# Mutating a nanobody against a thioredoxin-like protein

A lone arginine stands out at this site, the only positive side chain among acidic, polar and hydrophobic neighbours. It belongs to the target, a thioredoxin-like fold domain-containing protein from Pseudomonadota.

Target: MNRRTFVVAGLLVGSMRLPAQAASALEVIYIGGSDCQPCKAWKNKYKAQWLASAEYRQVTWIEVEPPKLKEAYQERFWPGDLKPILDQLPRKSGTPRFLVVLDGKVVANELGVSHWTRIVEVLRKQLA

Starting nanobody: QVQLQESGGGLVQAGGSLRLSCAASGSSVSDYVMDWDRQAPGKQRELVATILDDGTIVYADSVKGRFTISRDNAKNTVYLQMNSLKPEDTAVYYCNARSVLPFRRNRFYWGQGTQVTVSS

Predicted starting complex, target first:
Amino acid sequence: MNRRTFVVAGLLVGSMRLPAQAASALEVIYIGGSDCQPCKAWKNKYKAQWLASAEYRQVTWIEVEPPKLKEAYQERFWPGDLKPILDQLPRKSGTPRFLVVLDGKVVANELGVSHWTRIVEVLRKQLA
Amino acid sequence: QVQLQESGGGLVQAGGSLRLSCAASGSSVSDYVMDWDRQAPGKQRELVATILDDGTIVYADSVKGRFTISRDNAKNTVYLQMNSLKPEDTAVYYCNARSVLPFRRNRFYWGQGTQVTVSS
Repeated sequence: MNRRTFVVAGLLVGSMRLPAQAASALEVIYIGGSDCQPCKAWKNKYKAQWLASAEYRQVTWIEVEPPKLKEAYQERFWPGDLKPILDQLPRKSGTPRFLVVLDGKVVANELGVSHWTRIVEVLRKQLA
Repeated sequence: QVQLQESGGGLVQAGGSLRLSCAASGSSVSDYVMDWDRQAPGKQRELVATILDDGTIVYADSVKGRFTISRDNAKNTVYLQMNSLKPEDTAVYYCNARSVLPFRRNRFYWGQGTQVTVSS
């Protein structure tokens, strides 16, 4: 089992590590609200499929989804290390919004359920 | 933090069956999306089967009808029943737990893997 110990990508008790695994710098940020009807529509249509997809498994995914959609761009709901991403956005309104971030830079910004497939297309290009 | 330990791998002839187990500790498997992945020599790791926290199940096309993922919450264990095995199923099989929590990044927790070898 000696060679296999380098395969695991993690840092768990007893370590593992996965060696040489490339750490993905590709992140997808979902911006929504619990009271957002189009957000519910996206979840009903796409979320299970997304969670089961190959693309999901190769990215970091985070949901910024406060109880009220009008709060979705308030800094207090964003993890501190993502505040520079929030600051980059030309508009701080509209949900559901999906961002693709590569190495700290927004490379895709799509608003609305119908534009979700553009996010998947961007991810496929980045992961190819 | 959840820790995962796979077991049940081994050598089996083509057409045979194996059942893999993924025993979890530290957290309940019901709180996670649970996956079985595999990696053959020289190939990328690929998804084999997923069971979502709500019980929804998805299979890779290459294993549909032959493999069955299941979850036993009382034993805190996820299983992969593999029937009609083929040489191309030869791989190290990994169990994976994924958390998706609001305002947090997804986290992936991997087992160490168990070797499955299907001889022709």

Every structure and verdict here is computed, and none is measured in a laboratory. Numbering is sequential along each chain, not by an antibody scheme. Each step mutates the parent sequence, the best nanobody so far.

## Step 1

Q: What follows from mutating aspartate 31 to arginine and arginine 98 to phenylalanine?

A: The pair is predicted to be very harmful. In the parent, Asp31 in CDR1 has no steady contact, while Arg98 in CDR3 rests against target Tyr56 and hydrogen-bonds to the target's Leu51 backbone. Phenylalanine cannot make that bond, which may matter. The variant has no reliable placement.

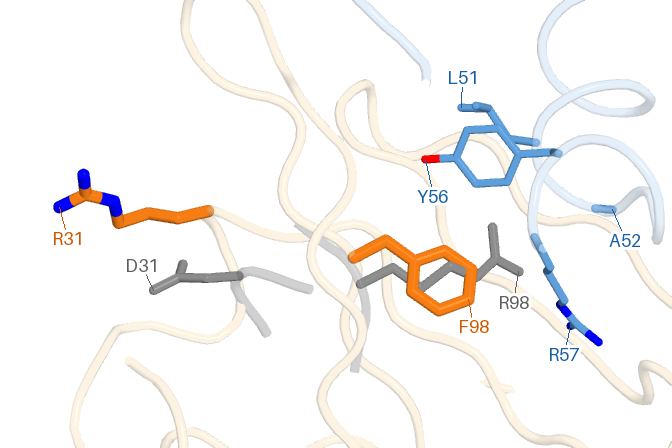
Arginine 98 to phenylalanine and aspartate 31 to arginine near target Leu51, Tyr56 and Arg57, with old side chains gray, new ones orange and target residues blue. Each close-up shows one of several predicted models, with close polar atoms joined by dashes; the text counts only contacts that most of the models share.

## Step 2

Q: How do proline 102 to arginine and arginine 104 to tryptophan fare?

A: They underperform badly in silico. Both original CDR3 residues only graze the target, around Glu63, so lost contacts hardly explain the uncertain docking. A change in loop shape is possible.

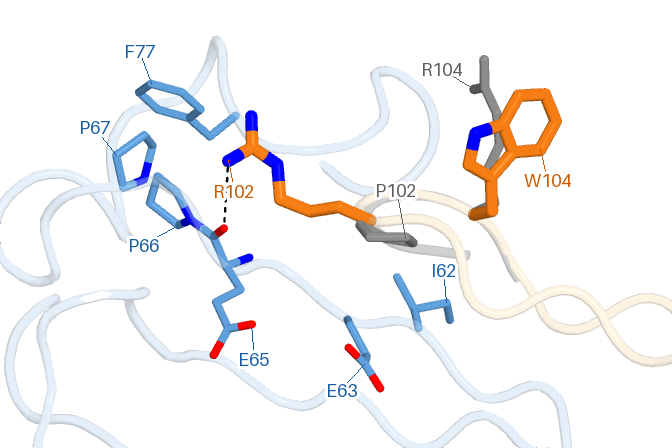
Proline 102 to arginine and arginine 104 to tryptophan, with target Ile62, Glu63 and Glu65.

## Step 3

Q: What about arginine 98 to glutamine with phenylalanine 108 to aspartate?

A: A large loss is predicted, with no dependable binding mode. The parent's Phe108, in CDR3, lies against target Tyr56 and Arg57. Aspartate offers no ring for that surface, though the loss of Arg98 could also contribute.

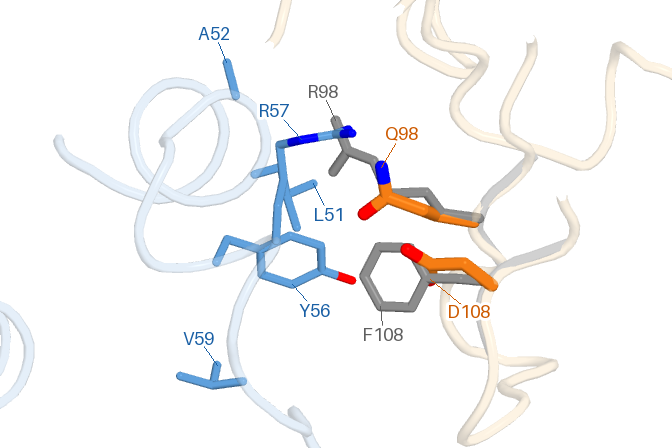
Arginine 98 to glutamine and phenylalanine 108 to aspartate, overlaid on the parent's pose by target Tyr56 and Arg57.

## Step 4

Q: What happens with asparagine 96 to glycine and arginine 98 to glutamate?

A: This variant falls far below the parent in silico and finds no convincing position. Asn96 only brushes target Arg57. Glutamate would remove the like-charge pairing of Arg98 with Arg57, but any benefit is hidden, perhaps because glycine loosens the base of CDR3.

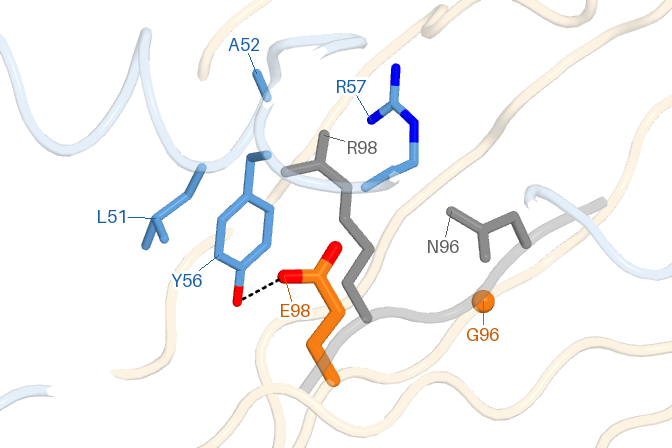
Arginine 98 to glutamate and asparagine 96 to glycine, near target Tyr56 and Arg57.

## Step 5

Q: Where do valine 100 to alanine and arginine 105 to histidine lead?

A: They are predicted to be severely harmful, leaving the complex ill-defined. Val100 makes only glancing contacts, but Arg105 forms salt bridges with target Glu27 and Asp81 and lies along Thr60 and Ile62. Shorter, mostly neutral histidine probably cannot replace it.

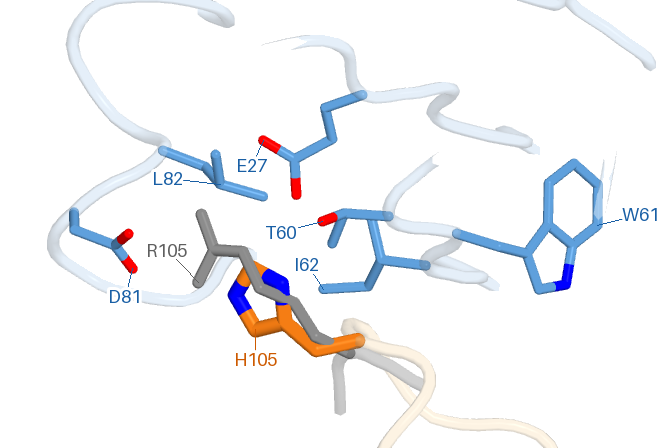
Arginine 105 to histidine, overlaid on the parent's pose by target Glu27, Ile62 and Asp81.

## Step 6

Q: What comes of arginine 98 to asparagine with valine 100 to isoleucine?

A: The pair outperforms the parent in silico and becomes the new parent sequence. Asn98 keeps contact with target Tyr56 and hydrogen-bonds to it instead of Leu51, with no positive charge beside Arg57. The larger Ile100 reaches target Glu63.

Nanobody Arg104 also gains a salt bridge and a backbone hydrogen bond with Glu63, while Phe103 loses its own bond there and its contacts with target Val64 and Glu65. Neither mutation can be credited alone.

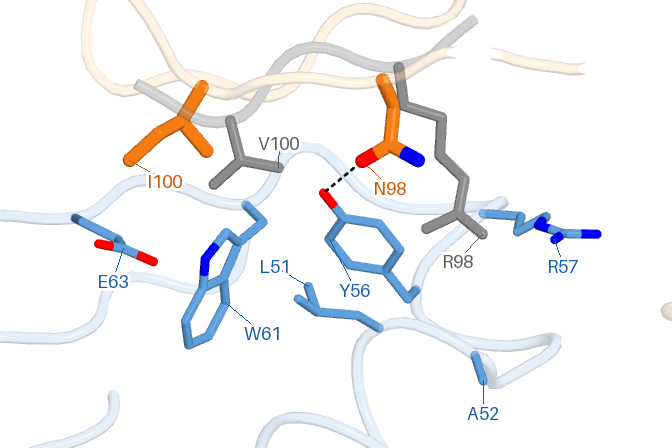
Arginine 98 to asparagine and valine 100 to isoleucine, with target Tyr56, Arg57 and Glu63.

## Step 7

Q: How does the design respond to arginine 104 to histidine and asparagine 106 to tyrosine?

A: It underperforms by a wide margin in silico, with no trustworthy pose. Besides Arg104's salt bridge, it gives up Asn106, which hydrogen-bonds to the backbone of target Val59 and Trp61. A bulky tyrosine may not fit so close to that strand.

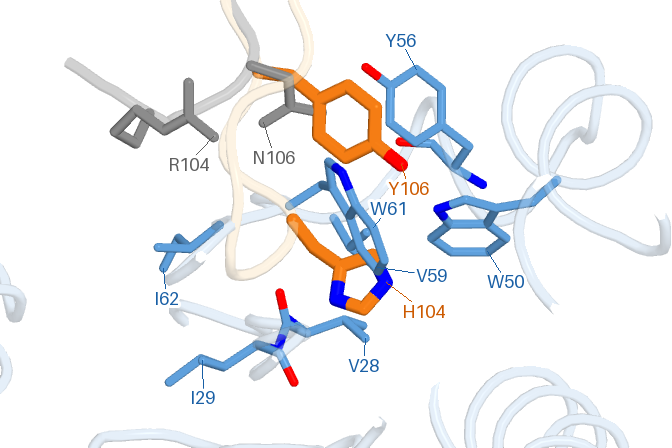
Asparagine 106 to tyrosine and arginine 104 to histidine, overlaid on the parent's pose by target Tyr56, Val59 and Trp61.

## Step 8

Q: What is the effect of isoleucine 100 to phenylalanine with arginine 105 to histidine?

A: The predicted harm is large, and the docking is unresolved. Phenylalanine may crowd the spot where Ile100 meets target Glu63, and histidine again replaces the arginine that pairs with target Asp81.

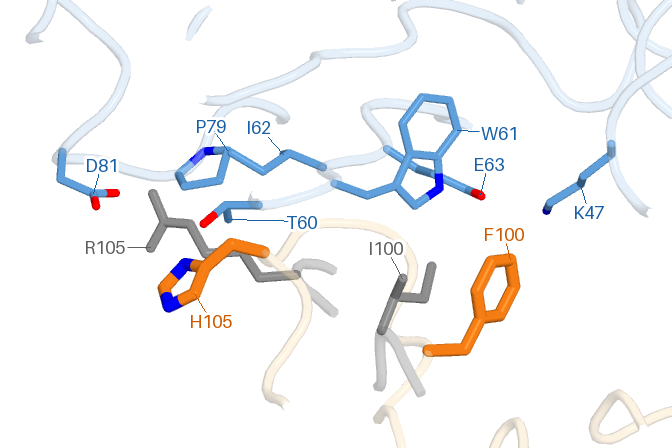
Arginine 105 to histidine and isoleucine 100 to phenylalanine, near target Ile62, Glu63 and Asp81.

## Step 9

Q: And isoleucine 100 to asparagine with arginine 105 to methionine?

A: These also do far worse in silico, giving no credible complex. Methionine could cover target Thr60 and Ile62 but has no charge for Asp81. Arg105 looks important, although position 100 changes in every step that replaces it.

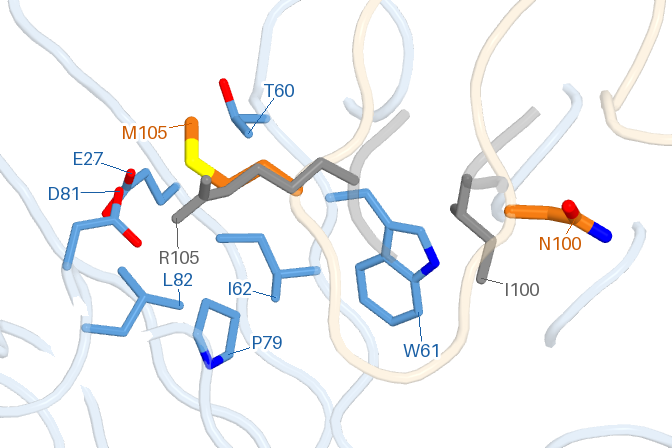
Arginine 105 to methionine and isoleucine 100 to asparagine, with target Thr60, Ile62 and Asp81.

## Step 10

Q: What does valine 58 to leucine do?

A: It is predicted to be harmful. In CDR2, Val58 touches both Ala48 and Ala52 on a target helix, whereas leucine touches only Ala48. Nanobody Arg104 also trades its Glu63 salt bridge for a hydrogen bond to target Phe77's backbone. Compact valine seems to fit these alanines better.

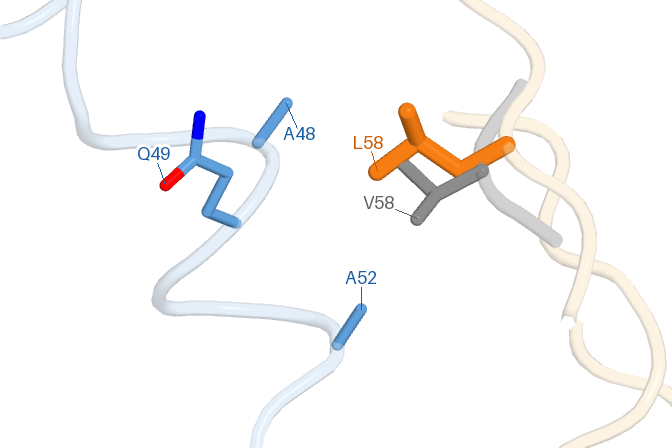
Valine 58 to leucine, facing target Ala48, Gln49 and Ala52.

## Step 11

Q: How do aspartate 35 to arginine and leucine 52 to tyrosine compare?

A: They underperform heavily in silico, and the placement becomes uncertain. Asp35, in CDR1, forms a salt bridge with target Arg57, which another arginine would be expected to repel. Tyrosine may also be too large where Leu52, in CDR2, meets target Ala48 and Leu51.

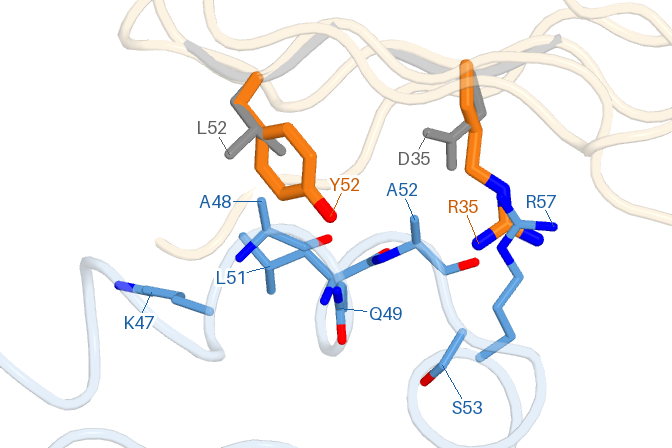
Leucine 52 to tyrosine and aspartate 35 to arginine, overlaid on the parent's pose by target Ala48, Leu51 and Arg57.

## Step 12

Q: What results from arginine 104 to proline?

A: This single mutation is predicted to be very harmful, with no settled binding mode. Arg104 engages target Glu63 through both side chain and backbone. Proline lacks the charge and the backbone NH, and its ring may distort the loop.

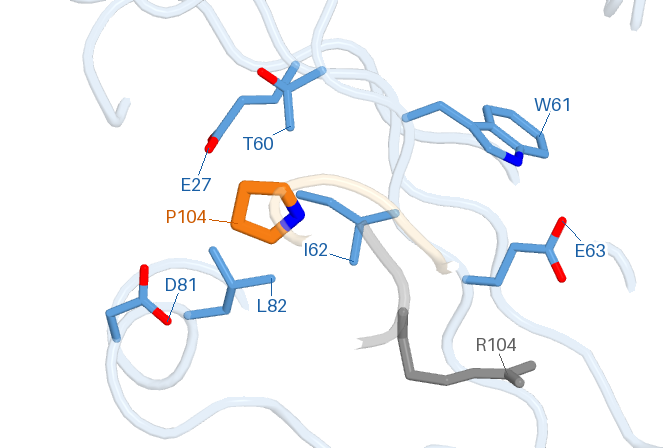
Arginine 104 to proline, overlaid on the parent's pose by target Trp61, Ile62 and Glu63.

## Step 13

Q: What results from arginine 104 to threonine?

A: Threonine outperforms arginine in silico and is carried forward. It only skims target Trp61, Ile62 and Glu63, but the pose shifts. Nanobody Phe103 regains its backbone bond with Glu63 and its contact with Val64, and Ile100 reaches target Leu51. Nanobody Asn106 loses contacts with Tyr56, Val59 and Thr60.

The salt bridge is therefore dispensable, suggesting that proline's problem lies in the backbone.

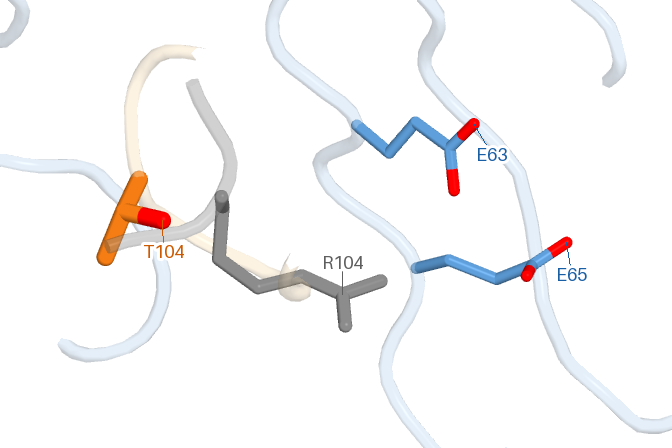
Arginine 104 to threonine, near target Glu63 and Glu65.

## Step 14

Q: What happens with phenylalanine 103 to tyrosine and arginine 107 to lysine?

A: The pair is predicted to be helpful and joins the parent sequence. Tyr103 keeps the backbone bond with target Glu63 and the contacts with Val64 and Glu65. It lets go of Pro66 and Phe77 but adds a hydrogen bond to Glu65's backbone, and nanobody Asp35 sits less snugly against Arg57. Neither residue at 107 makes steady contact, so tyrosine is the likelier cause, though it is not tested alone.

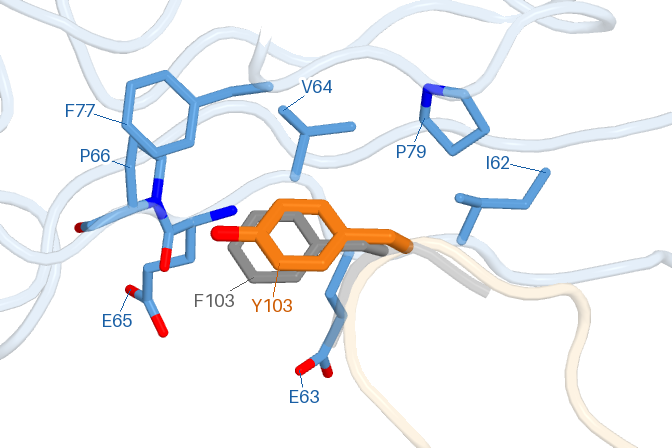
Phenylalanine 103 to tyrosine, beside target Glu63, Val64, Glu65 and Pro66.

## Step 15

Q: What about tyrosine 103 to arginine with phenylalanine 108 to valine?

A: In silico, the variant underperforms sharply and cannot be placed reliably. It removes two rings, one against target Val64 and Glu65, the other against Tyr56 and Arg57. Either loss could be responsible, and the nearby glutamates do not rescue a design with arginine at 103.

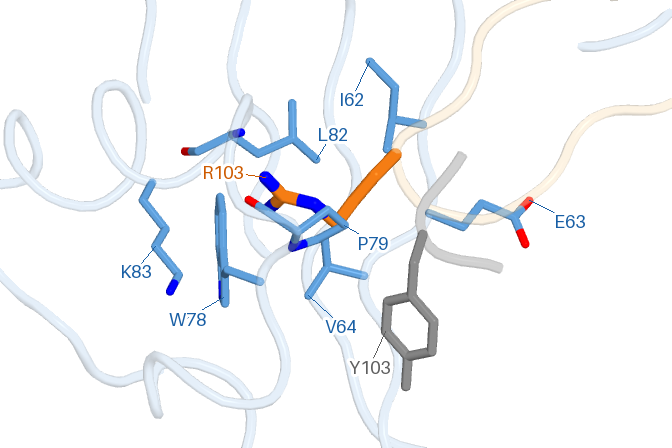
Tyrosine 103 to arginine, overlaid on the parent's pose by target Ile62, Glu63 and Val64.

## What the predictions favor

The best design comes from step 14 and carries Asn98, Ile100, Tyr103, Thr104 and Lys107. It far outperforms the start in silico, with a confidently modelled interface.

Final nanobody: QVQLQESGGGLVQAGGSLRLSCAASGSSVSDYVMDWDRQAPGKQRELVATILDDGTIVYADSVKGRFTISRDNAKNTVYLQMNSLKPEDTAVYYCNANSILPYTRNKFYWGQGTQVTVSS

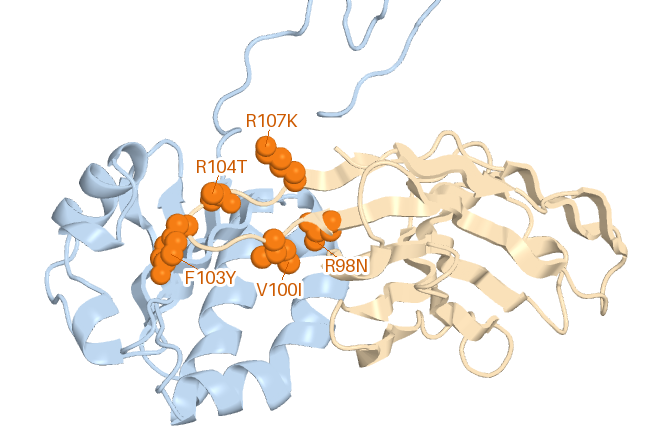
The final complex, with the target pale blue, the nanobody pale orange and mutated side chains as orange spheres.

Along the target's helical face, the predictions favor acidic Asp35 and framework Asp37 opposite Arg57, and modest aliphatic residues at 47, 52 and 58 over Ala48, Leu51 and Ala52. Target Tyr56 is met by small, neutral Asn98 and aromatic Phe108.

Along the target's strand, they favor CDR3 backbone hydrogen bonds from Asn106 to Trp61 and from Tyr103 to Glu63, with Ile100 spanning Leu51, Trp61 and Glu63. Position 104 suits threonine, and 105 suits an arginine reaching target Glu27 and Asp81.

They disfavor proline at 104 and leucine at 58. With less certainty, since these mutations come in pairs, they also argue against a positive charge at 35, bulk at 52 or 106, and losing Arg105 or the rings at 103 and 108.